The surface covered by the binder was a long, mostly helical face of an ESAT-6-like protein from Bacillaceae. Aliphatic and aromatic side chains formed a hydrophobic strip along it, with lysines and glutamates nearby offering partners for charged groups. The starting design, an 82-residue minibinder, laid two helices against this face. All structures were computed, and every verdict on binding is a prediction from the modeled interface, not a measurement.

Target sequence: MDSNHVTDLARKYADASEKVKDSEFAIRNIAMREISSWSGKTREQFDQEFQDMLKKYNWFAQELLETSGQLHKAAALIEQTNAEIAAAERAKELASNNLSCKKPTTA

Starting binder sequence: EKENKKEMKILFRLILKEMAQLYVEFSEDDGDDFGKYVKKAIRKIMKEFAKMMAKLLGKDEDAEEEIEEAAEEVEKLLKKKQ

Structure prediction before any mutation:
């Protein structure tokens, strides 16, 4: 198992989340500039529909960041599992080597 | 009110361009599940935005032409990044 590959993927998700947040901010700023003189039902309809679209943008950014967090947790678990496997293998090797080392001391 | 629709068309084109630029940014992550997932989600958001444009512009022939031109611009951006 290679935790570095999972960590790299987690970084891709976090980077993607940041790019989506930057795009949302840019879109929001564009809209605020362009609609500042709008009023009435046209403005109210735009505001409602635009907020609904921004919720989807924001949800997507949150989904990417959550996935990044889950991948970081998975990478940590992979490293812990690899360490446990290595420790068990060394314990088996030490048990075998202790039997061999004991032979010289009994001589 | 006609001025509002003209300004709305300009706004929609600017927003679509921003979404297309975001989409293209992930086109270089070709072939893996990450790139496919992100592009699919952005495309879904762009489709929902197109529905919003049609609703607010009242399916005017000018509005449909603007949406079609924006879609062509997105396609050109995608081909350039290949």
């Amino acid at each position: 198992m290679d935790s570095n590959h999972v960590t790299d993927l987690a970084r891709k998700y976090a980077d993607a989340s940041e790019k989506v947040k930057d795009s949302e901010f840019a879109i929001r700023n564009i809209a605020m500039r362009e609609i500042s003189s709008w009023s009435g039902k046209t403005r109210e309809q735009f505001d409602q529909e635009f907020q609904d679209m921004l919720k989807k943008y924001n949800w997507f950014a949150q989904e990417l960041l959550e996935t990044s967090g889950q991948l970081h947790k998975a990478a940590a678990l992979i490293e812990q599992t690899n360490a446990e496997i290595a420790a068990a293998e060394r314990a088996k090797e030490l048990a075998s080597n202790n039997l061999s080392c004991k032979k010289p001391t009994t001589a | 009110e006609k001025e509002n629709k003209k300004e709305m068309k300009i706004l929609f084109r600017l927003i679509l361009k921003e979404m297309a630029q975001l989409y293209v940014e992930f086109s270089e992550d070709d072939g893996d599940d990450f790139g496919k997932y992100v592009k699919k989600a952005i495309r879904k958001i762009m489709k929902e935005f197109a529905k919003m444009m049609a609703k607010l512009l009242g399916k005017d022939e000018d509005a449909e032409e603007e949406i079609e031109e924006a879609a062509e611009e997105v396609e050109k951006l995608l081909k350039k990044k290949q």

Each round made changes to the incumbent, the best design up to that point.

## Round 1: E7L, E18T and F26M

All three changes fell in the binder's first helix. Glu7 had hydrogen-bonded to target Trp38, Glu18 had rested on target Ala26 and Ile27, and Phe26 had covered target Ala16 and Lys19. The variant was predicted to bind more weakly and was dropped.

Leu7 touched target Trp38 without the hydrogen bond, Thr18 met target Ser23 and Ile27, and Met26 kept the phenylalanine's partners. Losing the bond or the ring may have mattered, but their effects could not be separated.

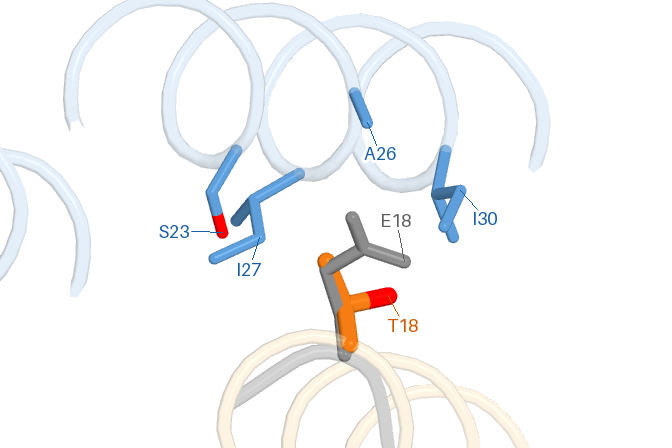
E18T beside target Ser23, Ala26, Ile27 and Ile30, with the old side chain in gray, the new one in orange and target residues in blue. Throughout, dashed lines are the polar contacts of just the one model drawn; some don't hold up in repeat predictions, and the text doesn't count them.

## Round 2: E48K

This change reversed the charge of Glu48, which lay in the binder's second helix and formed a salt bridge with target Lys56. Predicted binding was essentially unchanged, and the starting design remained the incumbent.

Lys48 still lay against target Lys56, despite their like charges. The bridge probably contributed little, as is common where water competes for charged groups.

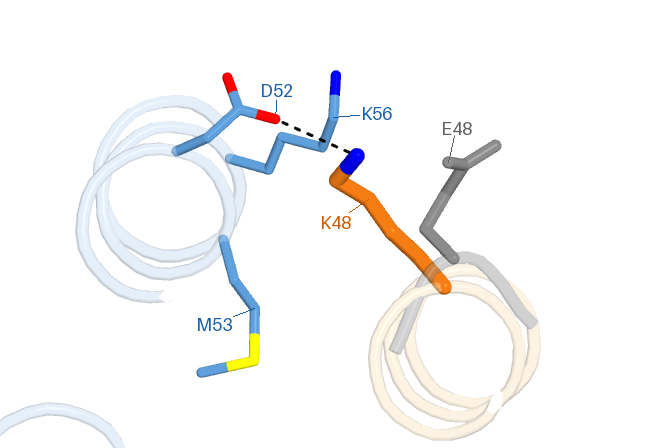
E48K with target Asp52, Met53 and Lys56.

## Round 3: I15Y, E25Y and D32K

In the binder's first helix, Ile15 had contacted target Ile27 and Glu25 had paired with target Lys19, while loop residue Asp32 had only grazed target Lys12. The calculation strongly disfavored the combination, which was discarded.

The variant could not be placed reliably, so its contacts were unknown. Tyrosine may have been too bulky at position 15, and removing acids near target lysines may have added to the cost.

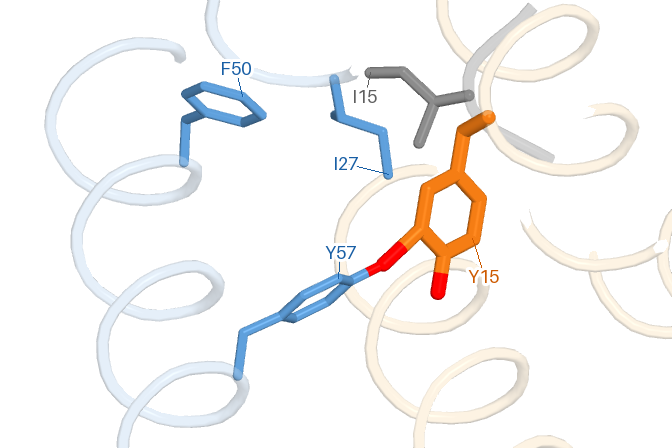
I15Y with target Ile27, Phe50 and Tyr57.

## Round 4: F49M

Phe49, in the binder's second helix, had pressed against target Met53. With methionine in its place, the design underperformed in silico, so phenylalanine stayed.

Met49 scarcely reached that target residue. A broad, rigid ring apparently filled this space better than a slender, flexible chain, although both are hydrophobic.

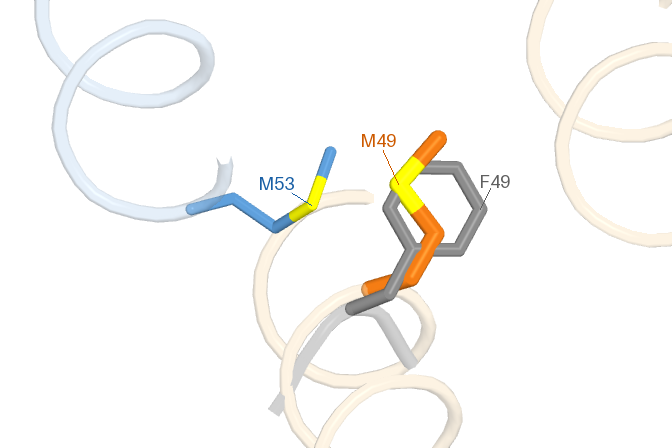
F49M with target Met53.

## Round 5: F34N

Phe34 of the binder's second helix had spread across target Leu9, Lys12, Tyr13 and Ala16. Asparagine there was predicted to destabilize the complex and was not kept.

Asn34 retained only target Tyr13. New contacts elsewhere, from binder Leu11 to target Trp38 and binder Tyr37 to target Leu64, did not compensate. A short polar amide was probably a poor cover for this largely nonpolar patch.

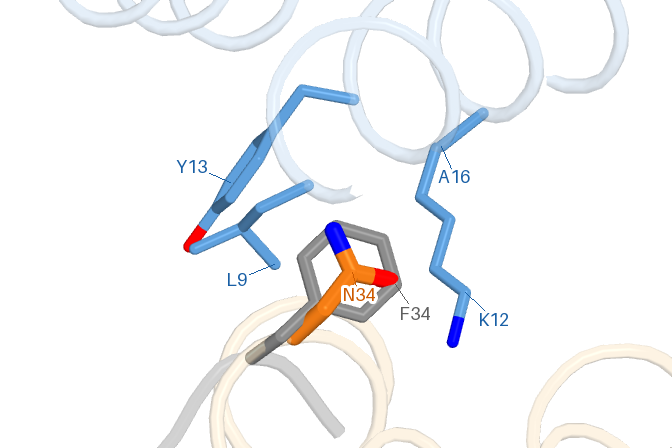
F34N with target Leu9, Lys12, Tyr13 and Ala16.

## Round 6: F34W

The same binder phenylalanine, over target Leu9, Lys12, Tyr13 and Ala16, next became tryptophan. This was disfavored by the calculation, and the incumbent stood.

Although larger, Trp34 reached only target Lys12 and Tyr13. Binder Tyr37 also lost its packing with target Phe60, as did binder Lys55 with target Glu49. The fused rings may have fitted awkwardly and disturbed the seating of the helix.

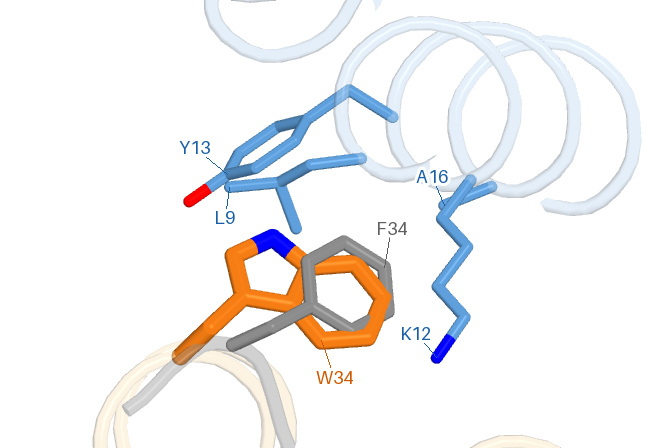
F34W with target Leu9, Lys12, Tyr13 and Ala16.

## Round 7: E25M, D32L and E48R

Three binder acids were replaced together. Glu25 and Glu48 had formed salt bridges with target Lys19 and Lys56, respectively, and Asp32 had brushed target Lys12. Weaker binding was predicted, and the changes were set aside.

No dependable bound arrangement emerged. Because charge reversal at position 48 alone had been tolerated, the cumulative loss of negative charge facing these lysines was a plausible, unproven cause.

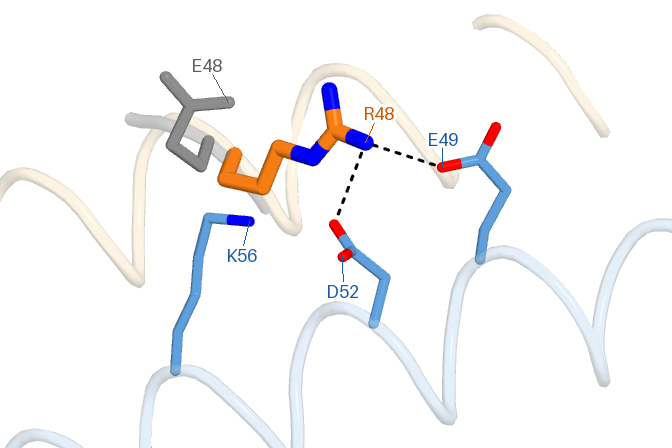
E48R with target Glu49, Asp52 and Lys56.

## Round 8: F34L

Leucine replaced binder Phe34 on the patch formed by target Leu9, Lys12, Tyr13 and Ala16. The variant was predicted to bind more tightly and became the incumbent.

Leu34 gave up target Leu9 but held the rest, including Ala16, which asparagine and tryptophan had both lost. Binder Tyr37 and Val38 reached target Leu64, and binder Leu11 reached target Trp38, while some packing farther along the second helix disappeared. The series at position 34 suggested that a medium-sized hydrophobic side chain let the helix settle best.

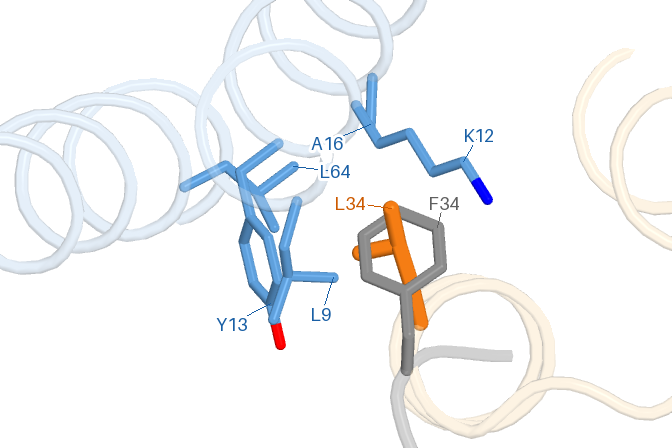
F34L with target Leu9, Lys12, Tyr13, Ala16 and Leu64.

## Round 9: E7Q, Y37I and I45L

Binder Glu7 had touched and hydrogen-bonded to target Trp38. In the second helix, Tyr37 had covered target Phe60 and Leu64 and hydrogen-bonded to Glu63, while Ile45 had met target Met53, Lys56 and Tyr57. The calculation showed no clear preference, so the incumbent was retained.

Gln7 preserved the glutamate's interactions, as an amide often can. Ile37 kept only target Phe60, and Leu45 lost target Met53. A new salt bridge between binder Asp32 and target Lys12 may have offset these losses, or the lost contacts may have been minor.

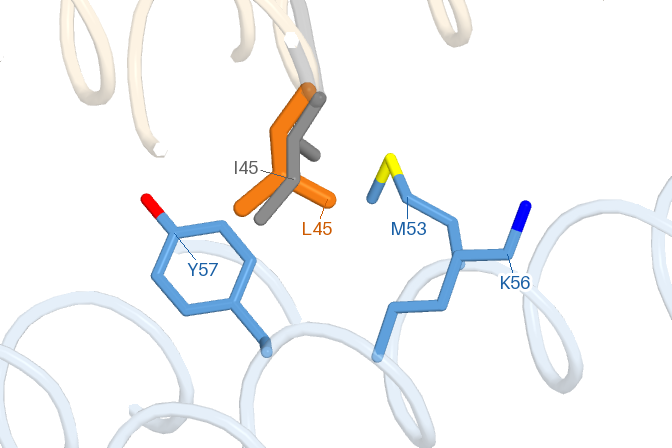
I45L with target Met53, Lys56 and Tyr57.

## Round 10: F26E, Y37I and M52H

Binder Phe26 had lain over target Ala16 and Lys19, binder Tyr37 had engaged target Phe60, Glu63 and Leu64, and binder Met52 had touched target Glu49. Together the replacements underperformed in silico and were abandoned.

Glu26 formed a salt bridge with target Lys19 and His52 a hydrogen bond with target Glu49, while Ile37 again kept only target Phe60. Binder Glu7 lost its bond to target Trp38. The new polar pairs probably failed to repay the loss of hydrophobic cover. Since Y37I had appeared in a neutral combination, suspicion fell more on its companions.

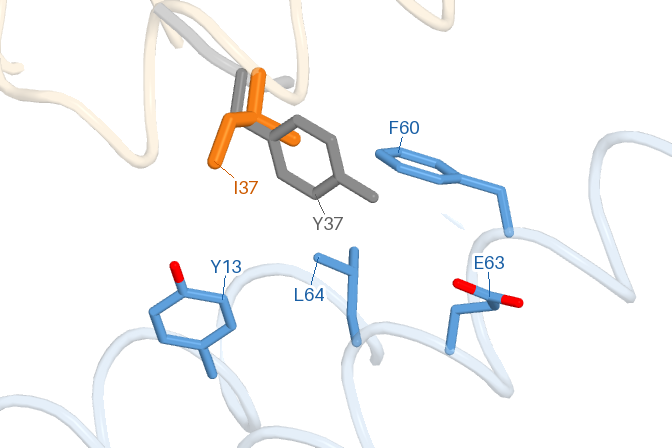
Y37I with target Tyr13, Phe60, Glu63 and Leu64.

## Round 11: L11F, M19I and L34K

Binder Leu11 had nestled among target Ile30, Ala31, Glu34, Trp38 and Phe46. Further along the first helix, Met19 had spanned target Ile27, Met53 and Tyr57, and in the second, Leu34 had covered target Lys12, Tyr13 and Ala16. The set was predicted to destabilize the complex severely, and none of it was carried forward.

The modeled placement was too uncertain to interpret. Lysine put charge at a site where polar asparagine had fared poorly, and branched isoleucine may have lacked methionine's reach, but no single change could be blamed.

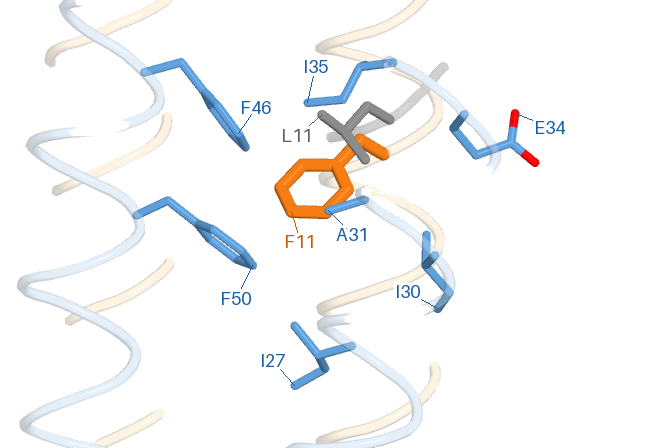
L11F with target Ile27, Ile30, Ala31, Glu34, Ile35, Phe46 and Phe50.

## Round 12: L11E, L22E and L56Y

Three binder leucines were changed. Leu11 had occupied the site around target Ile30, Ala31 and Phe46; Leu22 had touched target Lys19, Val20, Ser23 and Tyr57; and Leu56 had met target Gln45 and Phe46. Predicted binding was far weaker, leaving the incumbent in place.

Again there was no trustworthy model of the complex. The glutamates were the likeliest cause, because burying a carboxylate against hydrophobic surface strips away its water at considerable cost.

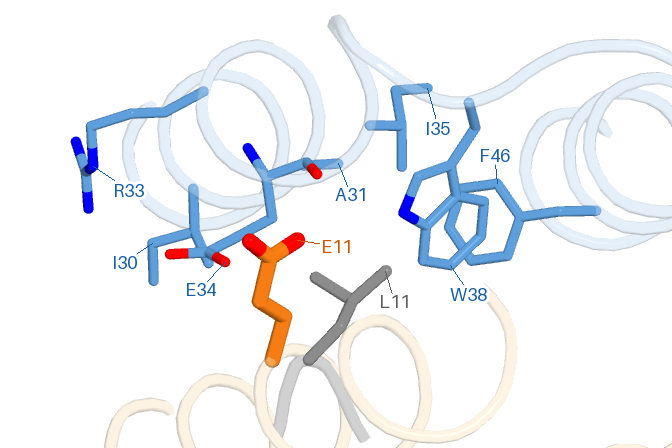
L11E, with the variant laid onto the earlier design's pose, among target Ile30, Ala31, Arg33, Glu34, Ile35, Trp38 and Phe46.

## Round 13: M8T, E18L and F26W

Along the binder's first helix, Met8 had contacted target Trp38 and Thr42, Glu18 had contacted target Ala26 and Ile27, and Phe26 had contacted target Ala16 and Lys19. This variant underperformed by a wide margin in silico and was rejected.

Thr8 lost target Thr42 and Trp26 lost target Lys19, whereas Leu18 added target Ile30. These modest shifts did not explain so large a decline.

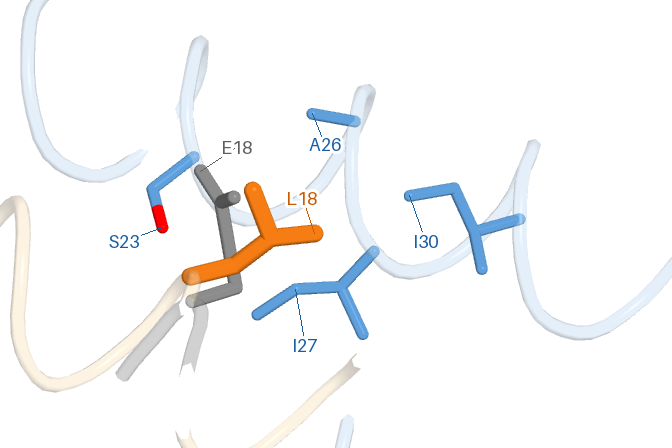
E18L with target Ser23, Ala26, Ile27 and Ile30.

## Round 14: I15V, A41E and L56Y

Binder Ile15 had leaned on target Ile27. In the second helix, Ala41 had faced target Phe60, and Leu56 had adjoined target Gln45 and Phe46. The calculation favored the combination, and all three changes entered the incumbent.

Tyr56 lay against target Thr42, Gln45, Phe46 and Glu49, hydrogen-bonding to Glu49 and the backbone of Phe46. Val15 touched target Ile27 and Ile30, and Glu41 stayed on target Phe60. Binder Glu7 moved its hydrogen bond from target Trp38 to Ser37.

Tyrosine, with a ring for packing and a hydroxyl for bonding, plausibly suited this partly polar site, though its contribution was not isolated. Its presence here strengthened the case against the glutamates of round 12.

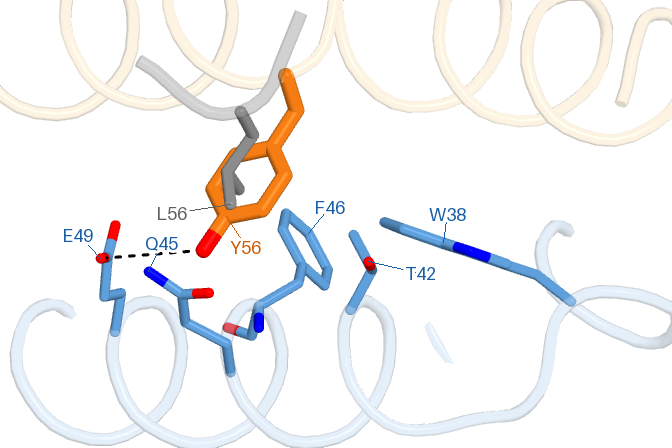
L56Y with target Trp38, Thr42, Gln45, Phe46 and Glu49.

## Round 15: M8K, L11F and I45F

In the incumbent, Met8 had touched target Trp38 and Phe46; Leu11 had sat among target Ile30, Ala31, Ile35 and Phe46; and Ile45 had met target Met53, Lys56 and Tyr57. The changes were predicted to stabilize the complex and were adopted.

Both phenylalanines kept their predecessors' partners, with Phe11 extending to target Phe50 and Phe45 to target Phe60. Lys8 held only target Trp38, but binder Phe12 picked up target Phe46, and binder Glu18 gained a hydrogen bond to target Ser23. Fuller aromatic packing was a reasonable explanation for the joint gain. L11F had also been part of round 11, a reminder that a disfavored set can contain an acceptable change.

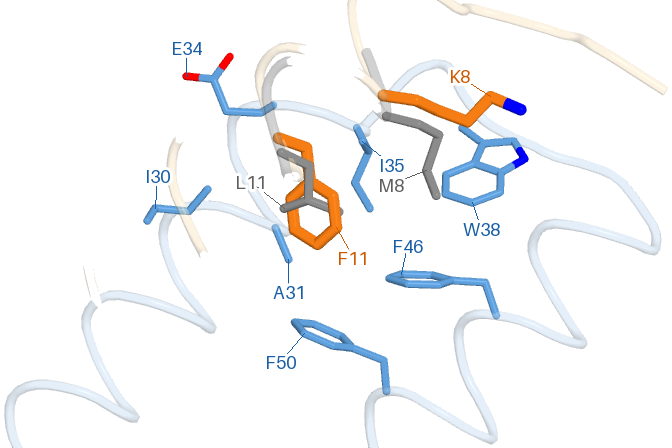
L11F and M8K with target Ile30, Ala31, Glu34, Ile35, Trp38, Phe46 and Phe50.

## Round 16: I10K

Ile10, in the binder's first helix, had made only glancing contact with target Glu34. Lysine performed about equally in silico and was not adopted.

Lys10 lay against that glutamate and formed a salt bridge with it. At the rim of the interface, the attraction may only have balanced the cost of desolvating and ordering a flexible side chain.

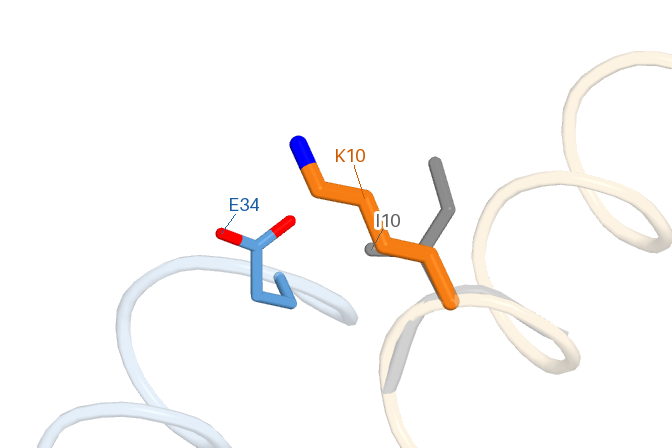
I10K with target Glu34.

## Round 17: E3K

Glu3, in a loop near the binder's amino terminus, had made no persistent contact with the target. Reversing its charge left predicted binding much the same, and the incumbent was kept.

Lys3 found no lasting partner either, consistent with a position outside the interface.

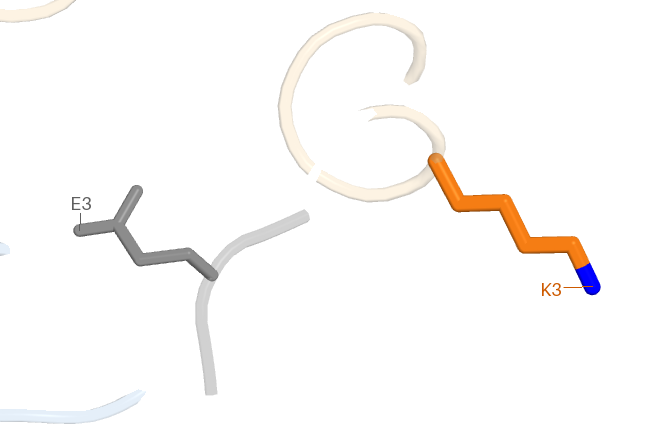
E3K, with the old binder laid onto the new pose and no target residue near enough to be drawn.

## The resulting design

The best design overall came from round 15 and carried M8K, L11F, I15V, F34L, A41E, I45F and L56Y. It was predicted to bind far more tightly than the starting design, and its interface was modeled with confidence.

Final binder sequence: EKENKKEKKIFFRLVLKEMAQLYVEFSEDDGDDLGKYVKKEIRKFMKEFAKMMAKYLGKDEDAEEEIEEAAEEVEKLLKKKQ

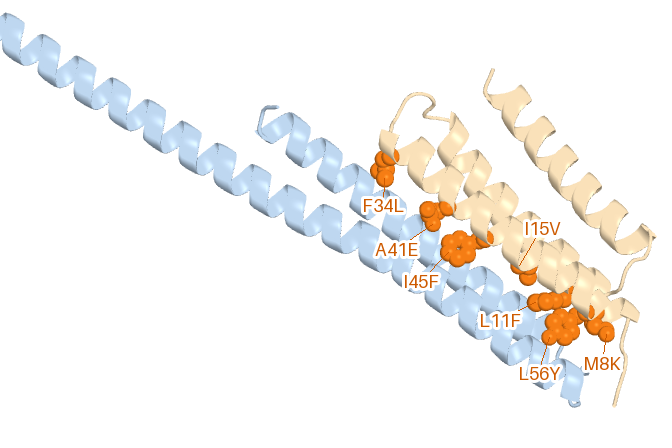
The whole final complex, with the target in pale blue, the binder in pale orange and side chains that differ from the start as orange spheres.

## What this target wants from a binder

The predictions favored hydrophobic cover sized to each part of the strip. In the best design, binder Phe11 filled the site around target Ile30, Phe46 and Phe50, and binder Phe45 stretched from target Met53 to Phe60, although these changes arrived together. Single changes gave firmer evidence: binder position 49 preferred phenylalanine to methionine against target Met53, and position 34 preferred leucine to phenylalanine, tryptophan or asparagine beside target Lys12 and Tyr13.

In the middle of the interface, the favored design had nonpolar Val15, Met19, Leu22 and Phe26 over the surface that included target Ala16, Val20, Ile27 and Tyr57. Its hydrogen bonds ran from Tyr56 to target Glu49 and the Phe46 backbone, from Glu7 to target Ser37, and from Glu18 to target Ser23. None of these binder positions was tested alone.

Individual salt bridges, removed at binder position 48 or added at 10, made little computed difference. The calculation disfavored combinations that put charge at binder positions 11, 22 or 34, replaced Glu18 and Phe26 together, or removed several acids facing the target's lysines, so the predictions point to avoiding those.